The target is a HIT family protein from Caulobacteraceae.

Target sequence: MTHPTDCKICGMLHAAATEDVVLAGPHWAVVAMQDVPGMLMAFTRDHDRGVGFLSDGAAAELGPLINALSARLVATGAFERTSVIYLGDSNAHTHFMLLGRKPGDERVFDNAPLLARFAAKDRDRARAIVADLRDALGGTLAPAASA

Starting binder sequence: SKYEKEAKRIAKRLKKLAKRFPQLKQAINIAIADARDYAAEGLSVKVFEEAADRIEEHGKKYPGNKAADMIFQIDVLGNILIDGQIQEGKKAAQ

The predicted pose of the binder on its target:
Amino acid sequence: MTHPTDCKICGMLHAAATEDVVLAGPHWAVVAMQDVPGMLMAFTRDHDRGVGFLSDGAAAELGPLINALSARLVATGAFERTSVIYLGDSNAHTHFMLLGRKPGDERVFDNAPLLARFAAKDRDRARAIVADLRDALGGTLAPAASA
Amino acid sequence: SKYEKEAKRIAKRLKKLAKRFPQLKQAINIAIADARDYAAEGLSVKVFEEAADRIEEHGKKYPGNKAADMIFQIDVLGNILIDGQIQEGKKAAQ
């Protein structure tokens, strides 16, 4: 049993502007996180309570989804890698933050560059990245193809 | 906007929290700037009152745990962005 009326993530896809939606498939949706270029939220369509409790369809798509999003963020040329963050501390609705990491971001225990990205808003650039990803991914996540 | 007085009050509270919990200062300073930006864009700033409550609770419980502080800062800032994205979407749909 879930809490859809008080869960902000359950309402995310319905509320999102089209320009901020990377994809909306049957199991996962991906939306930009408030104008931060290269910061995405990938979340389940249903109010699933986290990894370990996903539907079979959502579980099957998770690996391909994260890999494809990360590869396309790097393919933009703006990022050299991604950070994939799954916490679930304040909201049990399954979601991952994906953040493109710029060249020169330090890989030290001082995460000041990572935290600074949360303040680095640029709507036009964020939406340009979303459009690029949407074109590359087709706006939906297709069922896994047979061999 | 109609949230300007509330945003100023919340910013003052957050500044006090940054002095009290300097290990959380980076996230708090970002939240202060975001509260001003939300108010300027006509968005509710209630999420920043919730963030201040969380910051106070965390700082009291974990006074010097670097890993806990970093994980918390990521989570609280992510929550603020989620709220802003929802509010902007609702506003655009009107």
């Amino acid at each position: 049993m879930t809490h859809p009326t008080d869960c902000k993530i359950c309402g995310m896809l319905h509320a999102a502007a089209t320009e901020d939606v990377v994809l909306a498939g049957p199991h996962w949706a991906v939306v930009a996180m408030q104008d931060v270029p290269g910061m995405l939220m990938a979340f389940t369509r249903d109010h699933d309570r986290g990894v370990g409790f996903l539907s079979d369809g959502a579980a099957a798509e998770l690996g391909p989804l994260i890999n494809a999003l990360s590869a396309r963020l790097v393919a933009t040329g703006a990022f050299e890698r991604t950070s994939v963050i799954y916490l679930g501390d304040s909201n049990a609705h399954t979601h991952f933050m994906l953040l493109g990491r710029k060249p020169g971001d330090e890989r030290v225990f001082d995460n000041a560059p990572l935290l600074a990205r949360f303040a680095a808003k640029d709507r036009d650039r964020a939406r340009a990245i979303v459009a690029d990803l949407r074109d590359a991914l087709g706006g939906t996540l297709a069922p896994a193809a047979s061999a | 906007s109609k949230y300007e007085k509330e945003a100023k009050r919340i910013a003052k509270r957050l500044k006090k929290l940054a002095k009290r919990f300097p290990q959380l200062k980076q996230a708090i300073n970002i939240a202060i700037a975001d509260a001003r930006d939300y108010a300027a864009e006509g968005l509710s700033v209630k999420v920043f009152e919730e963030a201040a409550d969380r910051i106070e609770e965390h700082g009291k419980k974990y006074p010097g745990n670097k890993a806990a502080d970093m994980i918390f800062q990521i989570d609280v800032l992510g929550n603020i962005l989620i709220d802003g994205q929802i509010q902007e979407g609702k506003k655009a749909a009107q």

Every structure and binding outcome here is computed rather than measured.

## Trial 1: I86M

Binder I86, on helix 4, lies against target K8 and M12. In the I86M variant, the predicted interaction is essentially preserved, and the starting design remains the parent, the best design so far. Methionine keeps target M12 and trades K8 for G11 and A15, suggesting some latitude in hydrophobic shape here.

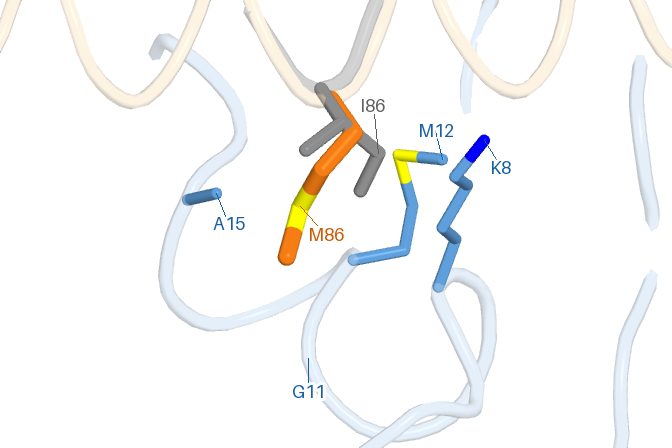
I86M beside target K8, G11, M12 and A15, with the old side chain gray, the new one orange and target residues blue. These views use one predicted model apiece and draw its polar contacts as dashes; the discussion ignores those that don't recur across predictions.

## Trial 2: I30L and R54Q

Binder I30, on helix 2, touches target A119, while R54, on helix 3, only grazes target S90. These replacements loosen the predicted hold and are dropped. Leucine meets target L115 instead of A119, and glutamine stays as peripheral as arginine. The altered packing at position 30 may be responsible, but neither replacement is tested alone.

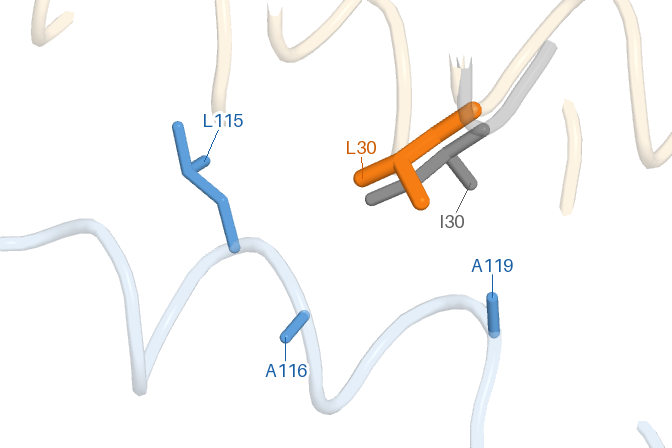
I30L with target L115, A116 and A119.

## Trial 3: Q85H and E88Q

On helix 4, binder Q85 rests against target M12, V31 and Q34, hydrogen bonding to D20 and the Q34 backbone. Binder E88 forms a salt bridge with target R123. Computed affinity improves over the parent, and both replacements are carried forward.

Histidine hydrogen bonds to the backbone of target M12 and nestles among M12, A15, A16 and M33, while binder Q88 has no consistent partner. The ring may suit this largely nonpolar patch better than an amide, though the credit belongs to the pair.

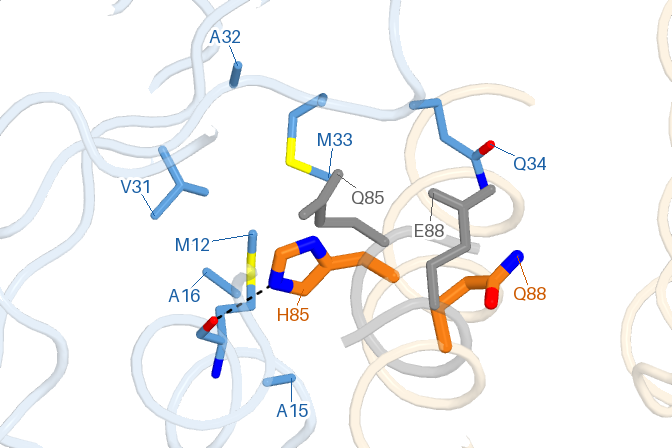
Q85H and E88Q with target M12, A15, A16 and V31 through Q34.

## Trial 4: L77F and L81Q

Binder L77 and L81, a turn apart on helix 4, both touch target F118, and L81 also meets target Q34. The variant's predicted affinity is far lower, so the parent stays. It cannot be placed reliably on the target, leaving its contacts unknown. Extra bulk at 77, a polar amide at 81, or both may disrupt hydrophobic packing.

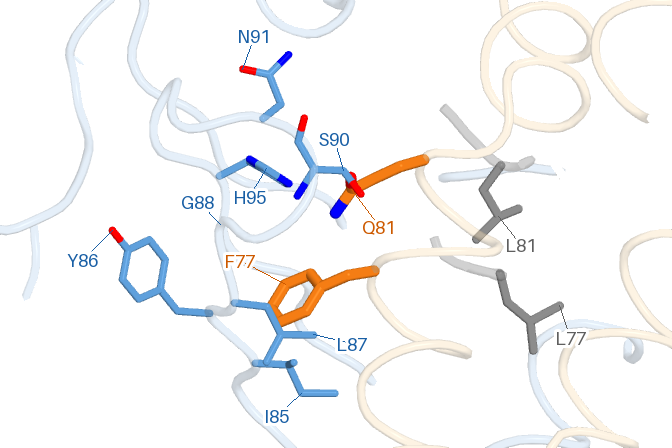
L77F and L81Q laid onto the parent's pose, with target I85 through G88, S90, N91 and H95.

## Trial 5: L43Y and I71T

Binder L43, in a loop, makes no lasting target contact, while I71, on helix 4, leans on target L87. The modelled interaction is strengthened, and this variant becomes the parent. Tyrosine also lacks a steady partner, and threonine still touches target L87. Binder H85 gains target V31, but helix 2 loses polar links to target K121 and Q34. The contacts do not readily explain the gain.

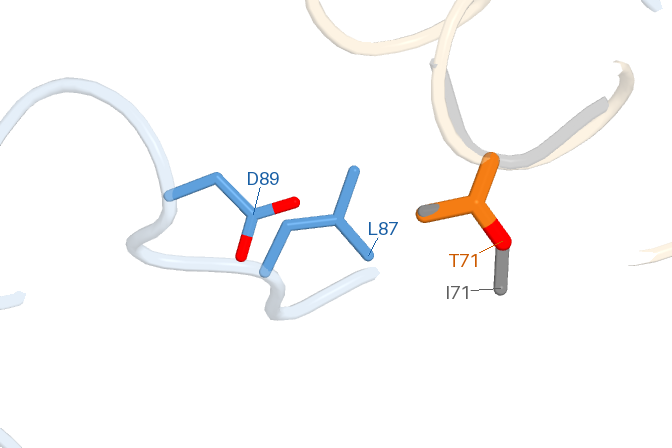
I71T with target L87 and D89.

## Trial 6: L77V and H85S

Binder L77 contacts target F118, and binder H85 sits against target M12, A16 and V31, hydrogen bonding to the M12 backbone. Shrinking both gives a looser predicted hold, and the parent is kept. Valine touches target L115 and F118. Serine keeps target M12 and bonds to the Q34 backbone but gives up A16 and V31, so it may leave that patch underfilled.

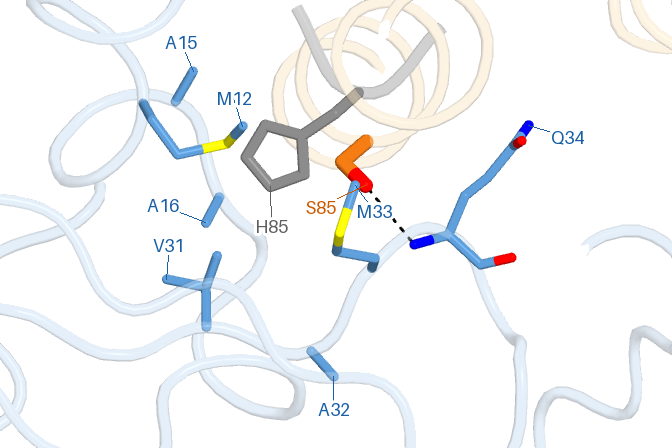
H85S with target M12, A15, A16 and V31 through Q34.

## Trial 7: L81I

Binder L81 fits among target M33, Q34, M39 and F118. With isoleucine, computed affinity declines, and the replacement is discarded. The new side chain retains these neighbors except target M39. Because the residues are isomers, shape is the likely issue: isoleucine branches nearer the backbone and may fit this helical position less comfortably.

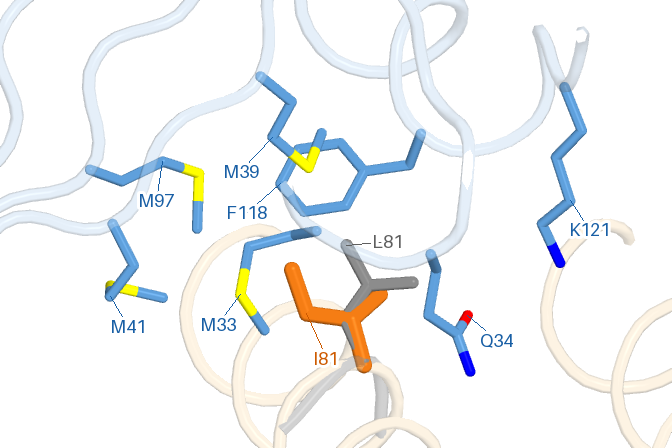
L81I with target M33, Q34, M39, M41, M97, F118 and K121.

## Trial 8: I74L and I86V

On helix 4, binder I74 touches target I85, L87 and L114, while binder I86 touches target K8, G11 and M12. Expected affinity is much lower than that of the parent, which stands. Leucine keeps target L114 but turns from I85 and L87 toward L115 and F118. Valine reaches only target K8. Lost nonpolar packing at either site could account for the drop.

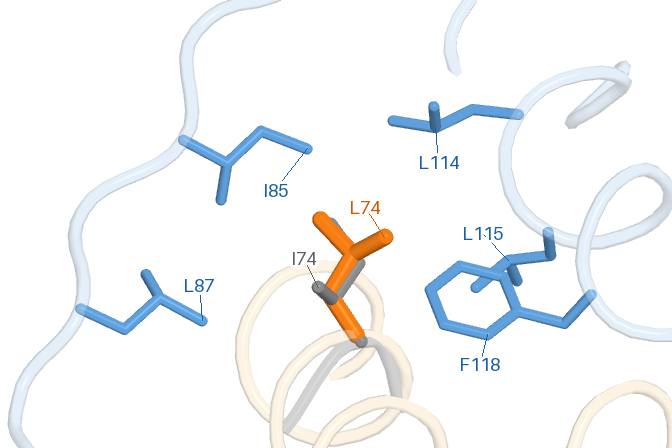
I74L with target I85, L87, L114, L115 and F118.

## Trial 9: D83P

Binder D83, within helix 4, forms a salt bridge with target K8. In the D83P variant, the predicted interaction is greatly weakened, so aspartate stays. Proline touches target K8 without pairing with its charge, and the binder shifts, bringing its E50 to that lysine. Proline also lacks the backbone hydrogen bond donor a helix uses, so it probably distorts helix 4.

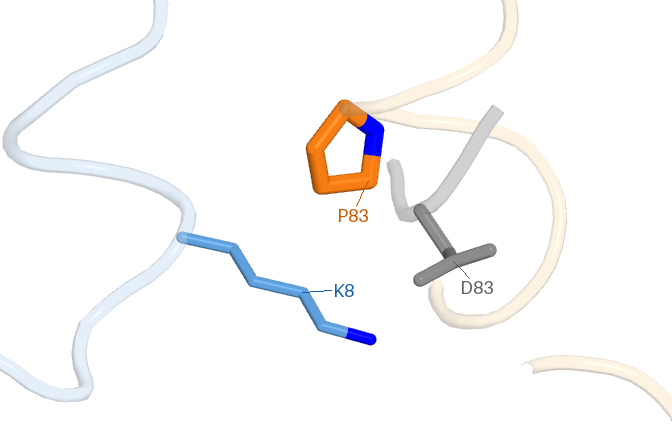
D83P with target K8.

## Trial 10: G89A

Binder G89, late in helix 4, just brushes target A15. Adding a methyl group makes the modelled hold far looser, and glycine is retained. Alanine presses on target A15, while binder L81 loses target Q34 and M39, and binder I86 loses target G11. Alanine normally favors helices, so the likely problem is space: glycine may let the helix approach more closely.

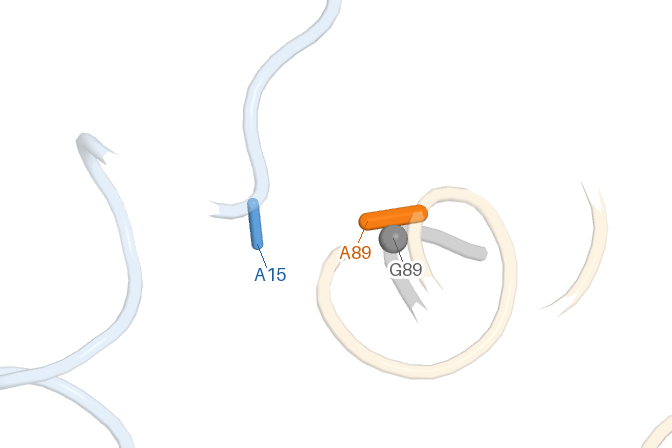
G89A with target A15.

## Trial 11: Q73D and G89L

Binder Q73, on helix 4, lies on target L115, and binder G89 skims target A15. Computed affinity falls steeply, and neither replacement is kept. Leucine spreads over target A15, A16 and A17, while binder L81 again loses target Q34 and M39. This fits crowding at position 89, although aspartate, a charge against nonpolar target L115, may add its own cost.

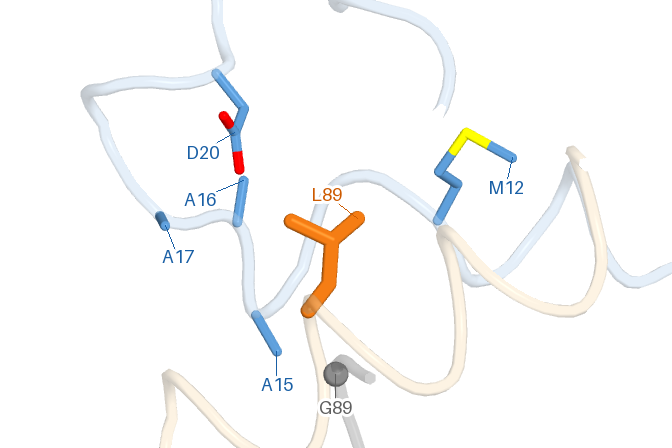
G89L with target M12, A15, A16, A17 and D20.

## Trial 12: L77E and H85Y

Binder L77 rests on target F118, while binder H85 meets target M12, A16 and V31. Predicted affinity is far below that of the parent, which remains. No dependable bound arrangement emerges, so any explanation is tentative. Glutamate may pay to shed water at a hydrophobic site, and tyrosine may be too large for histidine's place.

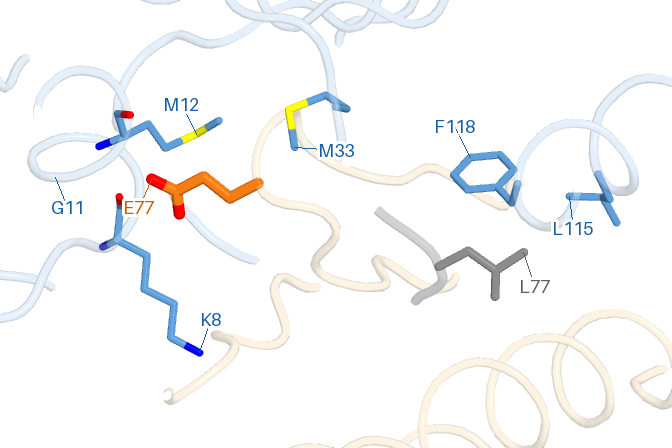
L77E laid onto the parent's pose, with target K8, G11, M12, M33, L115 and F118.

## Trial 13: D34Q and D75R

Binder D34, on helix 2, scarcely reaches target K121. Binder D75, on helix 4, hydrogen bonds to target S90 near the similarly charged target D89. The modelled interaction is roughly preserved, leaving the parent unchanged.

Glutamine bonds to the backbone of target F118, and arginine forms a salt bridge with target D89. Helix 4, however, loses some packing against target M12, V31 and M33, which may offset these attractive additions.

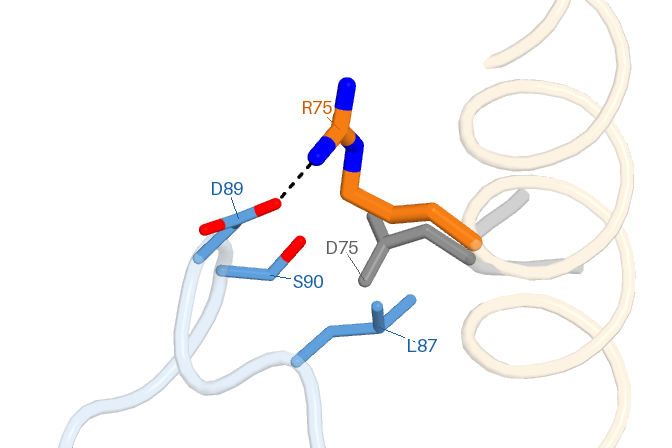
D75R with target L87, D89 and S90.

## Trial 14: L81V and I82F

Binder L81 touches target M33, Q34, M39 and F118, and its neighbor I82 touches target K8, I9, M12 and M41. The predicted hold becomes much looser, and the pair is dropped. Valine keeps only target M33 and F118, while phenylalanine meets target M12, M33, M41 and H95. Binder H85 loses its hydrogen bond to target M12. Valine may repeat isoleucine's poor fit at 81, and the ring at 82 may crowd the interface.

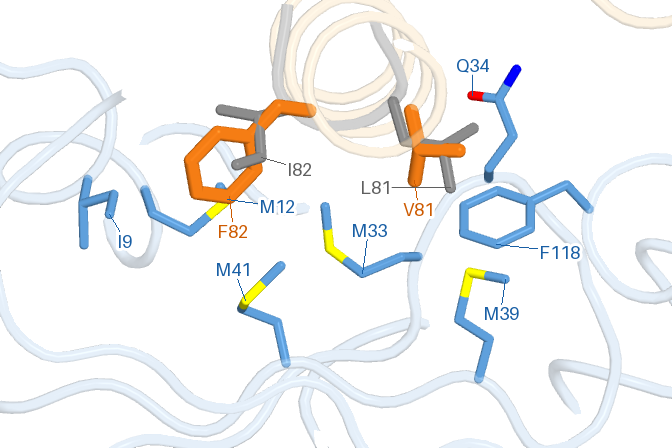
L81V and I82F with target I9, M12, M33, Q34, M39, M41 and F118.

## Trial 15: I74F and D75E

Binder I74 lies among target I85, L87 and L114, while binder D75 bonds to target S90 near D89. Computed affinity declines, and the parent stays. Phenylalanine moves to target M97, L115 and F118. Glutamate reaches target L87 and keeps both the hydrogen bond and the nearby like charge. As with leucine, position 74 leaves target L87, suggesting that isoleucine's shape matters, though neither trial isolates it.

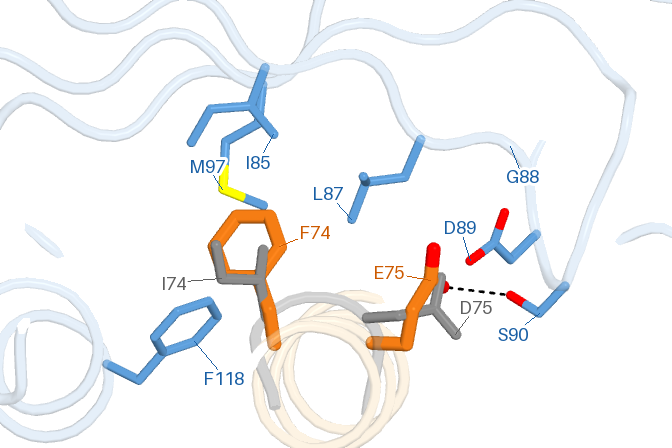
I74F and D75E with target I85, L87, D89, S90, M97 and F118.

## Trial 16: H85L

Binder H85 hydrogen bonds to the backbone of target M12 and touches M12, A16 and V31. With leucine, expected affinity is higher, and the variant becomes the parent.

Leucine settles against target M12, D20, V31 and Q34. Binder I82 gains target M33, and binder D34 and Y38 recover their links to target K121 and Q34, respectively. This lone replacement suggests that filling the site with a well-sized nonpolar group is worth more than histidine's hydrogen bond.

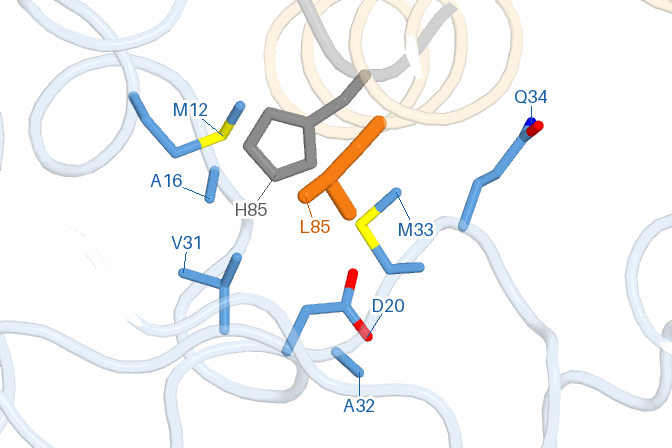
H85L with target M12, A16, D20 and V31 through Q34.

## Trial 17: Q26M and Y38N

On helix 2, binder Q26 touches target A112 and L115 and hydrogen bonds to the A112 backbone, while binder Y38 bonds to target Q34. The predicted interaction is about the same, so the parent is retained. Methionine keeps the packing without the hydrogen bond, and asparagine takes over tyrosine's bond. Binder E41 and Y43 gain polar links to target R123, perhaps balancing what is lost.

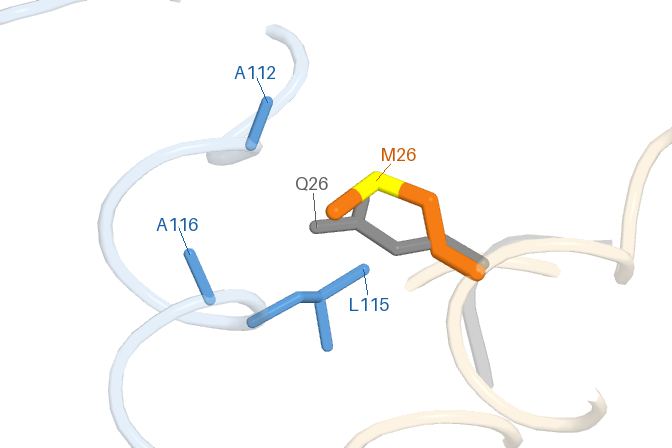
Q26M with target A112, L115 and A116.

## Trial 18: M70S and D75R

On helix 4, binder M70 rests on target N111, and binder D75 hydrogen bonds to target S90. The modelled hold is far looser, and both replacements are discarded.

Serine hardly reaches target N111, while arginine again pairs with target D89. Binder I74, N79 and I86 lose target L87, S90 and M12, respectively. D75R is tolerated in trial 13, which casts suspicion on M70S, but that trial has a different parent and companion replacement.

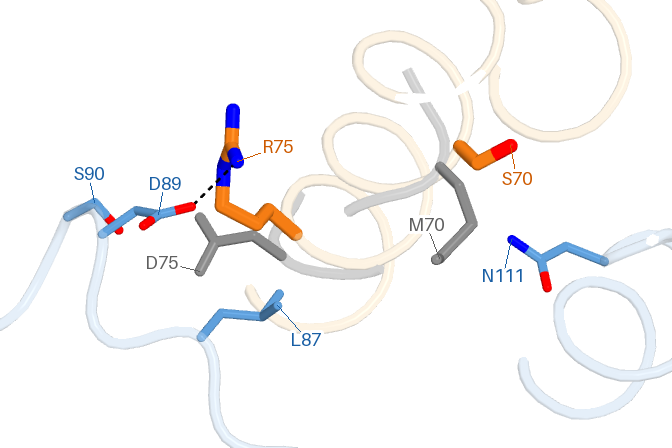
M70S and D75R with target L87, D89, S90 and N111.

## The best design

The trial 16 variant is best overall, with far stronger predicted binding than the start. It carries L43Y, I71T, E88Q and, by way of histidine, Q85L.

Final binder sequence: SKYEKEAKRIAKRLKKLAKRFPQLKQAINIAIADARDYAAEGYSVKVFEEAADRIEEHGKKYPGNKAADMTFQIDVLGNILIDGLIQQGKKAAQ

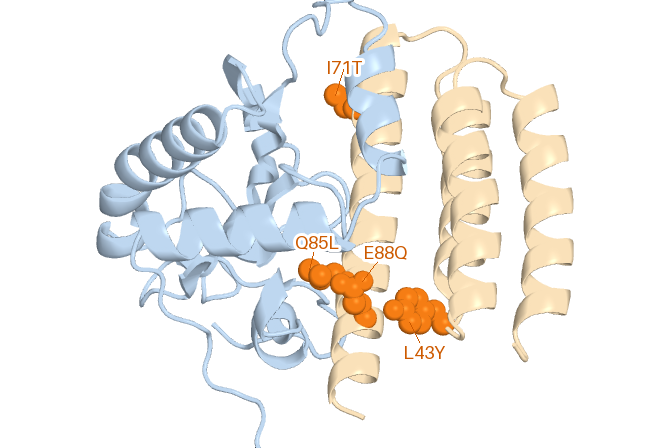
The final complex, with the target pale blue, the binder pale orange and side chains that differ from the start as orange spheres.

## What this target wants

The predictions favor a binder whose helix 4 lays closely fitted aliphatic side chains along the target. The clearest evidence supports leucine at binder 85, against target M12 and V31, and leucine rather than isoleucine at binder 81, against target M33 and F118. Paired replacements suggest, less firmly, keeping binder I74 on target L87 and L114, binder L77 on target F118, binder I82 on target M12 and M41, and binder M70 on target N111. Binder position 86 accepts isoleucine or methionine.

Around this core, the predictions favor glycine at binder 89 and an unbroken helix at 83, where aspartate pairs with target K8. Binder positions 26, 34 and 38 appear more forgiving, and a salt bridge from binder 75 to target D89 brings no evident gain in the pairs tried. The predictions disfavor proline within helix 4, added bulk facing target A15, and variants that shrink the core's aliphatic residues or exchange them for charged, polar or large aromatic ones.